# Side-chain substitutions in a minibinder against a Deinococcus DUF305 protein

Target, a DUF305 domain-containing protein from Deinococcus (possibly a single domain): MRRVLLLGLVLGASASAQTHGHAGHGGAMTMEAMNAQMLAELRPLKGRAFDVRFSQLMMDHHRMAVDMARAALKSGRDARVRAAAREVIAAQEQELAQLGAWVKAWTGQTYRPAALPLNVPRSGVDRWFLTEMIPHHQGAVQMARLVPARTQNAALRKLSQAIIRTQSAEINQYRAWLGTMK

Starting minibinder: MKEFFLELLKGMNEEEIFDLLEKKYEEFMEIVENADDGEGEEEIEEELRIFMEFVKAFREVLA

Modelled complex:
């Protein structure tokens, strides 16, 4: 995976991304803080400026989910987590391709998502996947909820509805698994 | 098209299948990068359809 330098995705992002870790690892940007920064960037945007920036940030956001899911498949052992990781990869790679095509059509430029560093633990990868992916998905749902007030692009509105439905259901499922996981 | 991809994936282990999906995504993004603004939209749409057929096969093999 190549690292892509992103001009608008992460303010101070290269340094923050390099130090990003779990909550409790001493001052690295949390998943929640990353989501808050993306939301803050999107809130003042409308129309095509919103369409483009939403898609770029969602591509970075999806890339992180894919990388987390691949890590879970390398080291995770829980069959439910492994199945969820496979579906995250399939769904979000498909959406990455779609978002990339839209950004190219709208801007004439190709956007390559950032490969943000992950702090994958040596053990407990199944629990790590669930605990990190829940706030990650919450960010995607929050971003998608900005769409109806900010753009009339039909394809983007359809995608945002799918993100909300699917990722909200996954959040509920992951929470249930955490509640019963040893 | 999906059936062609299913046959391709049949002899591969899980790690190989994931690596191929990533390779297919990267190849798609190379097509996006190299496409002309005017005539490139149709090419991108066709390649996206093909990539999505691959994802369908990917899901089915790993289900």
């Amino acid at each position: 995976m190549r690292r892509v330098l992103l001009l608008g995705l992460v303010l101070g992002a290269s340094a923050s991304a390099q130090t990003h870790g779990h909550a409790g690892h001493g001052g690295a940007m949390t998943m929640e803080a990353m989501n808050a920064q993306m939301l803050a960037e999107l809130r003042p945007l409308k129309g095509r400026a919103f369409d483009v920036r939403f898609s770029q940030l969602m591509m970075d956001h999806h890339r992180m989910a894919v990388d987390m899911a691949r890590a879970a498949l390398k080291s995770g052992r829980d069959a439910r987590v492994r199945a969820a990781a496979r579906e995250v990869i399939a769904a979000q790679e498909q959406e990455l391709a779609q978002l990339g095509a839209w950004v190219k059509a709208w801007t004439g430029q190709t956007y390559r998502p950032a490969a943000l560093p992950l702090n994958v633990p040596r053990s407990g990868v199944d629990r790590w996947f669930l605990t990190e992916m829940i706030p990650h998905h919450q960010g995607a749902v929050q971003m998608a909820r900005l769409v109806p007030a900010r753009t009339q692009n039909a394809a983007l509105r359809k995608l945002s509805q799918a993100i909300i439905r699917t990722q909200s259901a996954e959040i509920n499922q992951y929470r249930a698994w955490l509640g019963t996981m040893k | 098209m999906k059936e062609f991809f299913l046959e391709l994936l049949k002899g591969m282990n899980e790690e190989e299948i994931f690596d191929l999906l990533e390779k297919k995504y990267e190849e798609f993004m190379e097509i996006v990068e190299n496409a002309d603004d005017g005539e490139g939209e149709e090419e991108i749409e066709e390649e996206l359809r093909i990539f999505m057929e691959f994802v369908k096969a990917f899901r089915e093999v790993l289900a």

The site is mostly helical. Target residues Arg70, Arg82 and Arg86 form a basic patch beside the hydrophobic Leu73 and Ile89. From there, a surface rich in alanines (Ala90, Ala97, Ala101) runs past Glu93 and Gln94 to Lys104 and a loop bearing Thr110 and Arg112. The binder covers it with its second and third helices.

All structures and binding effects here are predictions from modelled interfaces, not measurements. Each step makes several substitutions in the running best. Substituted residues belong to the binder, and the partners they touch belong to the target.

## Step 1: F18D, Y25E, F58M

Phe18 lies against Leu73, Arg86 and Ile89, Tyr25 against Leu96 and Ala97, and Phe58 against Ala90. Predicted binding is much weaker. The pose shifts: Asp18 pairs with Arg82 and Arg86, and Glu25 with Arg70, though close to the like-charged Glu93. The new salt bridges probably cannot repay the lost aromatic packing.

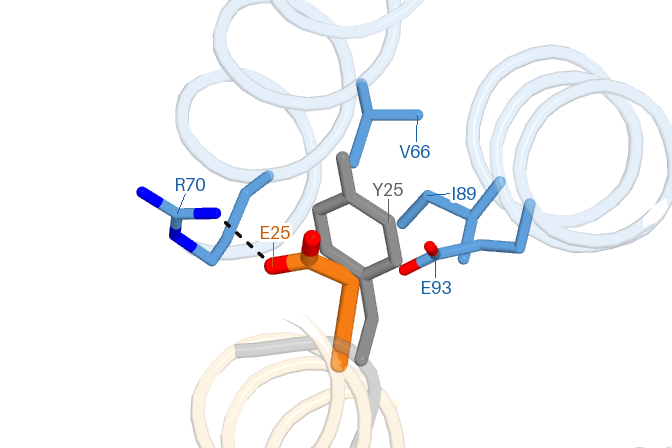
Y25E near target Val66, Arg70, Ile89 and Glu93, with the old binder overlaid on the new pose (old side chain gray, new orange, target blue). The close-ups each come from a single predicted structure, whose polar contacts are dashed; the text follows the consensus of the predictions, so the two can differ.

## Step 2: F18D, E26D, A35Q, L48N

Phe18 occupies the Leu73 patch, Glu26 grazes Arg112, Ala35 makes a backbone hydrogen bond to Lys104, and Leu48 rests on Ala97 and Gln98. The modelled interaction gets far weaker. No reliable placement emerges, plausibly because two hydrophobic contact residues turn polar together.

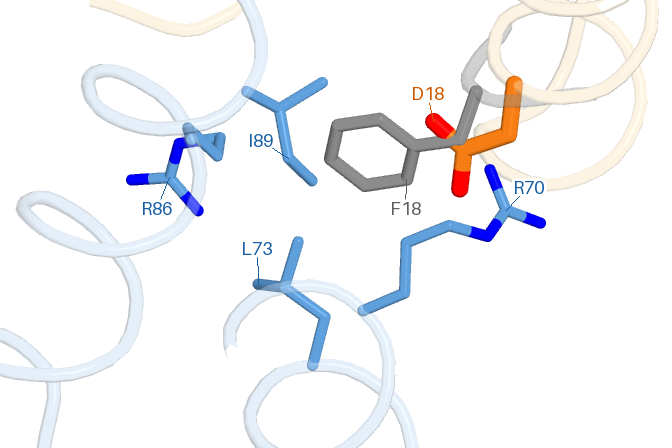
F18D, overlaid on the earlier pose, with target Arg70, Leu73, Arg86 and Ile89.

## Step 3: A35Q, D37L, F51I

In the binder's loop, Ala35 bonds to Lys104 and Asp37 brushes Gly108, while on helix 3 Phe51 covers Glu93 and Ala97. These substitutions are predicted to diminish binding sharply. Gln35 keeps the backbone bond and Leu37 settles against Gly108, but Ile51 hardly reaches the target, and binder Arg59 loses its hydrogen bond to Gln94. Removing the ring at 51 is the likeliest cost.

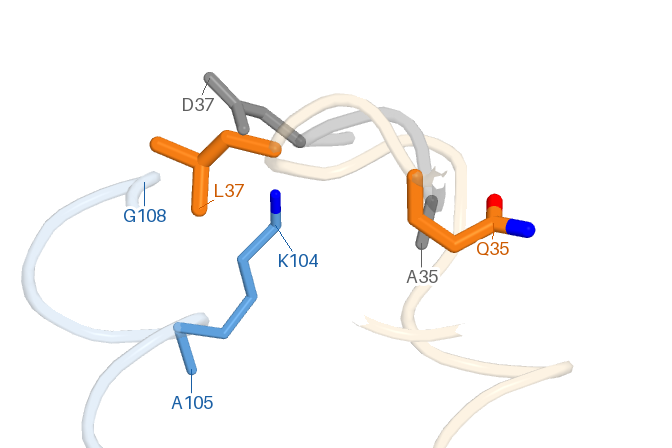
D37L and A35Q with target Lys104, Ala105 and Gly108.

## Step 4: M29S, A35E, E41N, L62I

Met29 lightly touches Gly100 and the target loop, Ala35 bonds to Lys104, Glu41 skims Ala105, and Leu62 meets Arg86. Predicted binding is reduced. Glu35 and Ile62 preserve their contacts, but Ser29 only grazes Arg112 and Asn41 has no lasting partner. Helix 3 also trades some contacts, so no single cause stands out.

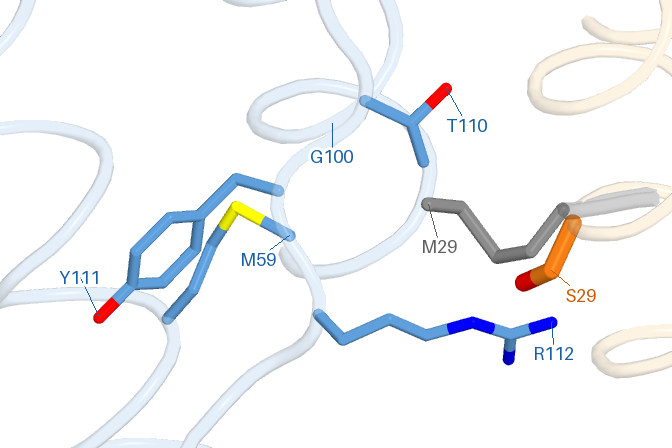
M29S with target Met59, Gly100, Thr110, Tyr111 and Arg112.

## Step 5: E14D, Y25L, E30F, F51I

Glu14 forms salt bridges with Arg82 and Arg86, Glu30 is at the fringe of Arg112, and Tyr25 and Phe51 share Ala97. Predicted binding is greatly reduced, and the binder's position becomes uncertain. Leucine and isoleucine are hydrophobic but may be too small to replace the two central rings.

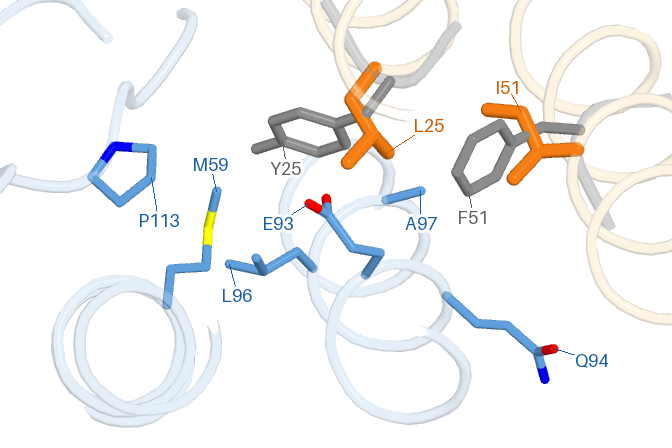
Y25L and F51I, overlaid on the earlier pose, with target Glu93, Gln94, Leu96 and Ala97.

## Step 6: F4E, K23E, E41M

Phe4 and Lys23 have no persistent target contact, and Glu41 only skims Ala105. Predicted binding is stronger, and this design becomes the running best. Met41 now lies against Lys104 and Ala105, where its flexible nonpolar chain probably suits the lysine's hydrocarbon stem and the alanine's methyl. Glu4 and Glu23 stay off the interface, although their added negative charge could also help near so many basic residues.

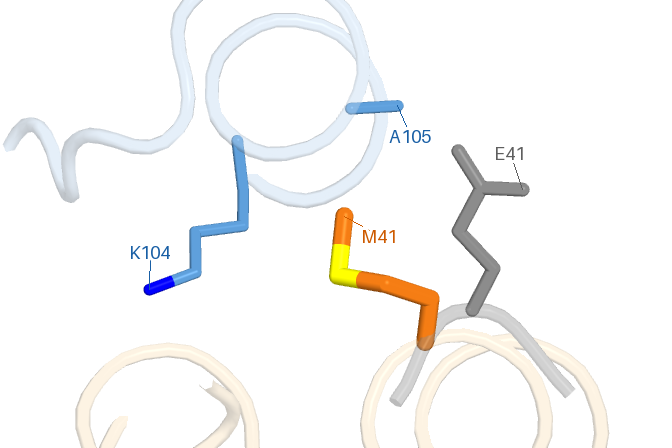
E41M with target Lys104 and Ala105.

## Step 7: L21H, M29Q, E33D, A35V

Leu21 rests on Glu93, Met29 brushes the target loop, Glu33 touches Thr110 and pairs with Arg112, and Ala35 bonds to Lys104. The modelled interaction gets much weaker. Asp33 loses Thr110 and binder Phe51 loses Glu93, yet His21 gains a hydrogen bond to Glu93, Gln29 meets Arg112, and Val35 leans on Lys104. The contacts do not explain so large a drop.

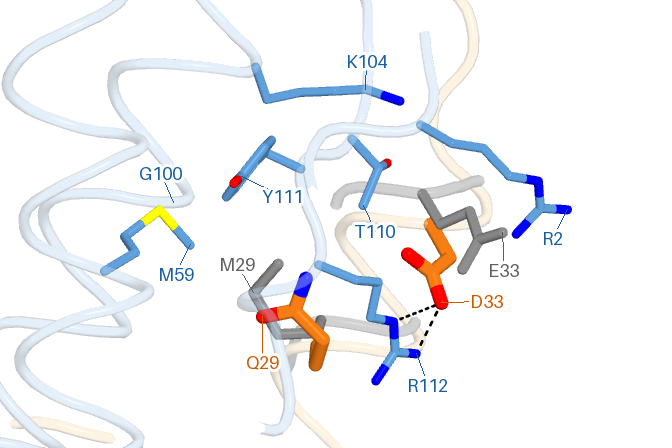
E33D and M29Q with target Gly100, Lys104, Thr110, Tyr111 and Arg112.

## Step 8: E14Q, Y25W, E30W, V32W

Glu14 pairs with Arg82 and Arg86, Tyr25 covers Leu96 and Ala97, Glu30 grazes Arg112, and Val32 sits against Lys104. Predicted binding is far weaker, with no dependable binding mode. Glutamine cannot form the salt bridges, and three tryptophans may be hard to accommodate.

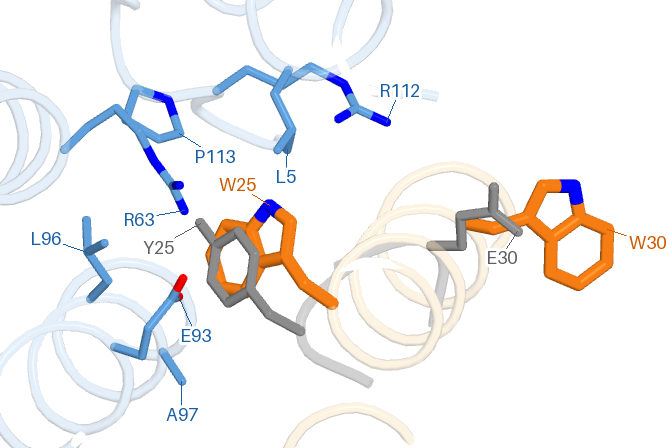
Y25W and E30W with target Glu93, Leu96, Ala97, Arg112 and Pro113.

## Step 9: F18M, M41Y, F51K, V55H

Phe18 occupies the Leu73 patch, Met41 spans Lys104 and Ala105, Phe51 covers Glu93 and Ala97, and Val55 meets Ala90 and Gln94. The set is predicted to diminish binding. Met18 retains the old contacts and His55 adds a hydrogen bond to the Ala90 backbone. However, Tyr41 loses Ala105, Lys51 loses Glu93, and binder Leu21 and Glu22 give up contacts, suggesting a looser fit overall.

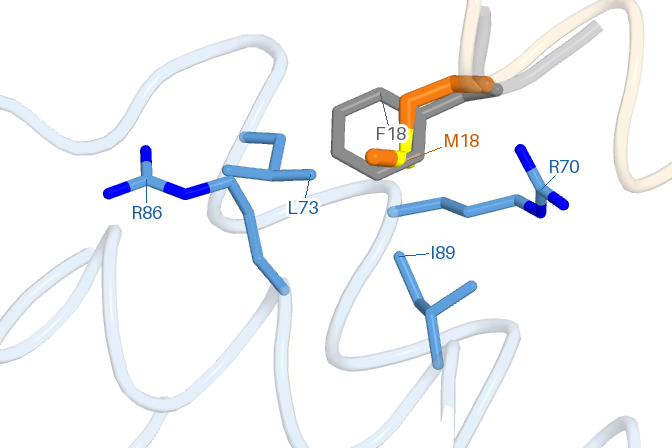
F18M with target Arg70, Leu73, Arg86 and Ile89.

## Step 10: E14Q, Y25M, E30W

Glu14 holds Arg82 and Arg86, Tyr25 lies over Leu96 and Ala97, and Glu30 just reaches Arg112. The modelled interaction gets drastically weaker, and the binder cannot be placed with confidence. Binder Val32 is intact this time, so V32W is not needed for such a loss. The missing charge at 14 and tyrosine at 25 are both plausible causes.

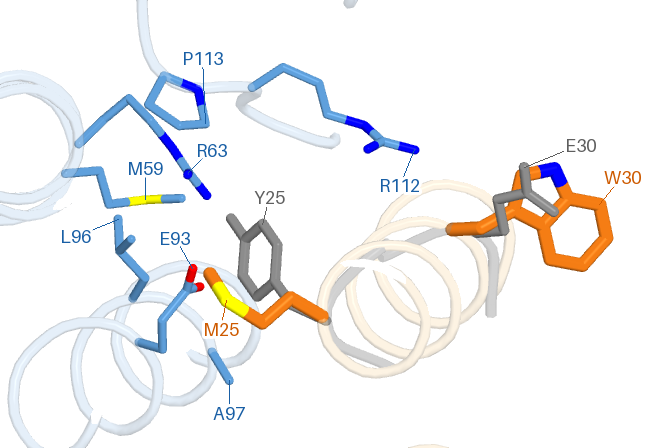
E30W and Y25M, overlaid on the earlier pose, with target Arg63, Leu96, Ala97 and Arg112.

## Step 11: L8E, F18L, E22R, L48Y

Leu8 is off the interface, and Phe18 contacts Leu73, Arg86 and Ile89. Glu22 pairs with Arg63 but sits near the like-charged Glu93, while Leu48 rests on Ala97 and Gln98. The combination is predicted to boost binding and becomes the running best.

Arg22 forms salt bridges with Asp67 and Glu93, despite the nearby Arg63 and Arg70. Tyr48 keeps the leucine's partners, extends over Gln94 and hydrogen-bonds to its backbone. Leu18 still covers Leu73 and Ile89, and Glu8 makes no contact. Binder Phe28, Met29 and Phe51 gain packing, while Met52 and Val55 lose some. Arg22 and Tyr48 are the likely contributors, though neither is tested alone.

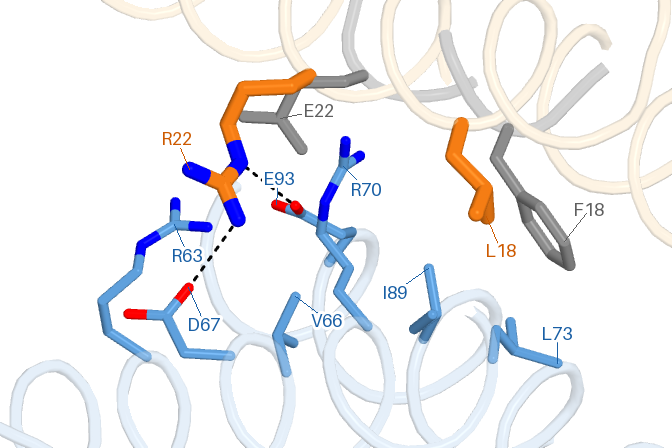
F18L and E22R with target Arg63, Asp67, Arg70, Leu73, Ile89 and Glu93.

## Step 12: D19N, Y48S, F58M, L62M

Asp19 pairs with Arg70, Tyr48 spans Gln94, Ala97 and Gln98, Phe58 covers Ile89 and Ala90, and Leu62 meets Arg86. Predicted binding is weaker. Ser48 falls short of the target, Asn19 lacks the salt bridge, Met58 loses Ile89, and Met62 loses a backbone bond to Arg86. These losses probably add up.

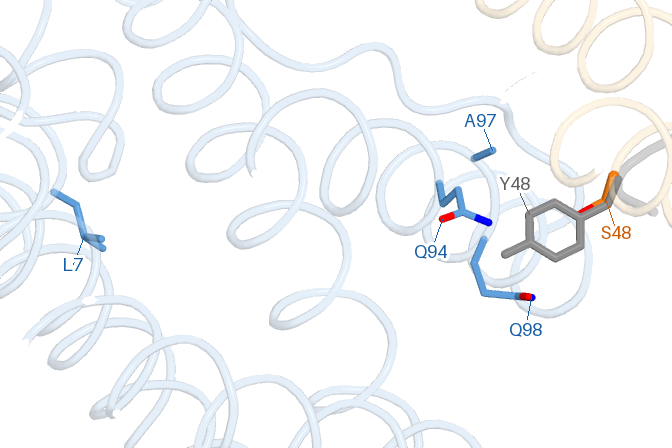
Y48S with target Leu7, Gln94, Ala97 and Gln98.

## Step 13: L18M, E33T, M41I

Leu18 sits on Leu73 and Ile89, Glu33 touches Thr110 and pairs with Arg112, and Met41 spans Lys104 and Ala105. The modelled interaction gets weaker. Met18 keeps its partners and adds Arg86, so the cost more likely lies elsewhere. Thr33 hydrogen-bonds to Thr110 but forfeits the salt bridge, and the shorter, branched Ile41 only grazes Ala105.

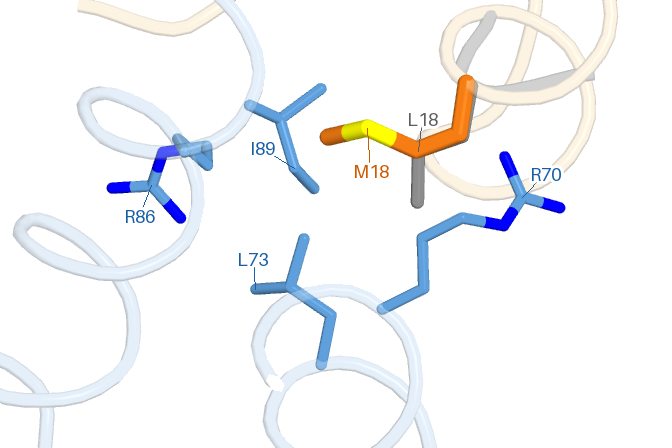
L18M with target Arg70, Leu73, Arg86 and Ile89.

## Step 14: E14D, D19G, M41D

Glu14 touches Leu73 and pairs with Arg82 and Arg86, Asp19 pairs with Arg70, and Met41 lies on Lys104 and Ala105. These substitutions are predicted to diminish binding severely. Asp14 keeps its salt bridges but loses Leu73, Gly19 cannot pair with Arg70, and Asp41 leaves the interface. Both ends of the site seem to loosen, and glycine may also destabilize helix 2.

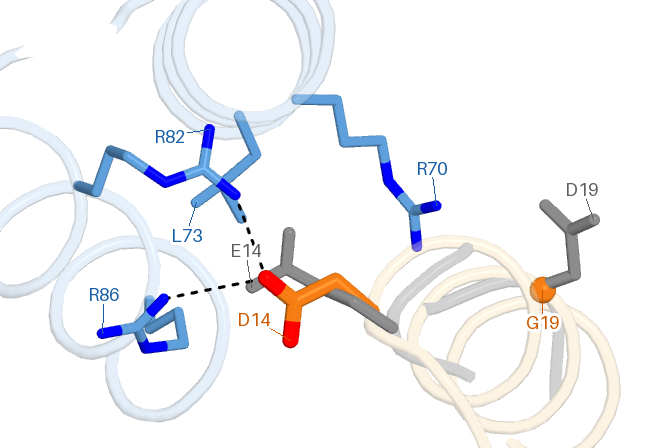
E14D and D19G with target Arg70, Leu73, Arg82 and Arg86.

## Step 15: F28Q, E33D, R59P

Phe28 covers Ala97 and Ala101, Glu33 engages Lys104, Thr110 and Arg112, and Arg59 pairs with Glu87 while resting on Ala90. Predicted binding is much weaker, and no credible pose is found. Glutamine is a poor match for alanine methyls, and proline probably disrupts helix 3 besides removing the salt bridge.

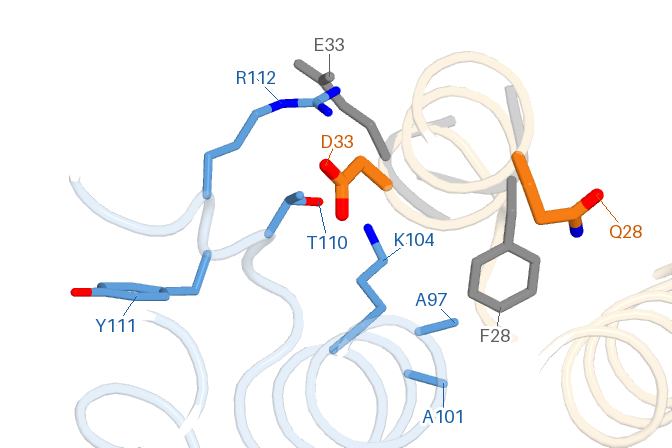
E33D and F28Q, overlaid on the earlier pose, with target Ala97, Ala101, Lys104, Thr110 and Arg112.

## Step 16: M29A, A35E, R59L

Met29 rests on Gly100, Ala35 bonds to Lys104, and Arg59 pairs with Glu87. Predicted binding is sharply reduced. Leu59 still touches Ala90 but cannot form the salt bridge, Ala29 leaves Gly100, and both Glu35 and binder Val32 lack the earlier backbone bonds to Lys104. Several anchors appear to give way together.

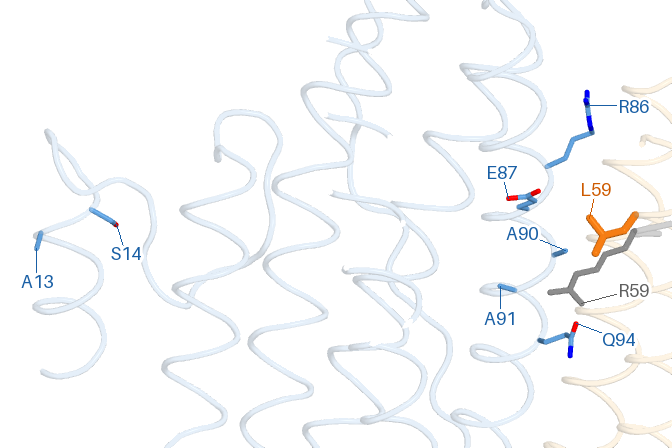
R59L with target Arg86, Glu87, Ala90, Ala91 and Gln94.

## The resulting design

The best design overall comes from step 11 and carries F4E, L8E, F18L, E22R, K23E, E41M and L48Y. Its interface is modelled with confidence, and its predicted binding is stronger than that of the start.

Final sequence: MKEEFLEELKGMNEEEILDLLREKYEEFMEIVENADDGEGMEEIEEEYRIFMEFVKAFREVLA

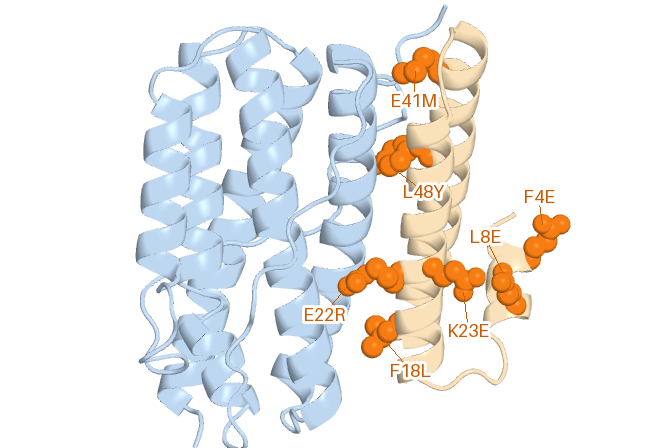
The final complex, with the target pale blue, the binder pale orange and side chains that differ from the start as orange spheres.

## What the target wants

Because substitutions always come in groups, preferences at single positions are inferences. Over the target's alanine-rich middle, the predictions favor aromatic side chains: binder Tyr25, Phe28, Tyr48, Phe51 and Phe58. They also favor a hydrophobic residue such as leucine at binder position 18, against target Leu73 and Ile89, and methionines at 29 and 41, against target Gly100 and Lys104/Ala105 respectively.

Around this core, they favor complementary charges. Binder Glu14 meets target Arg82 and Arg86, Asp19 meets Arg70, and Glu33 meets Arg112, while binder Arg22 meets target Asp67 and Glu93, and Arg59 meets Glu87. Binder Val32 and Ala35 hold target Lys104 through backbone hydrogen bonds.

The predictions argue against replacing Tyr25, Phe51 or Ala35, since every variant that does so fares worse. They also disfavor aspartate at 18, small polar residues at 41 or 48, shortening or neutralizing the salt-bridging side chains, and glycine or proline within the binding helices. Extra polar contacts do not appear to compensate when the central packing is lost.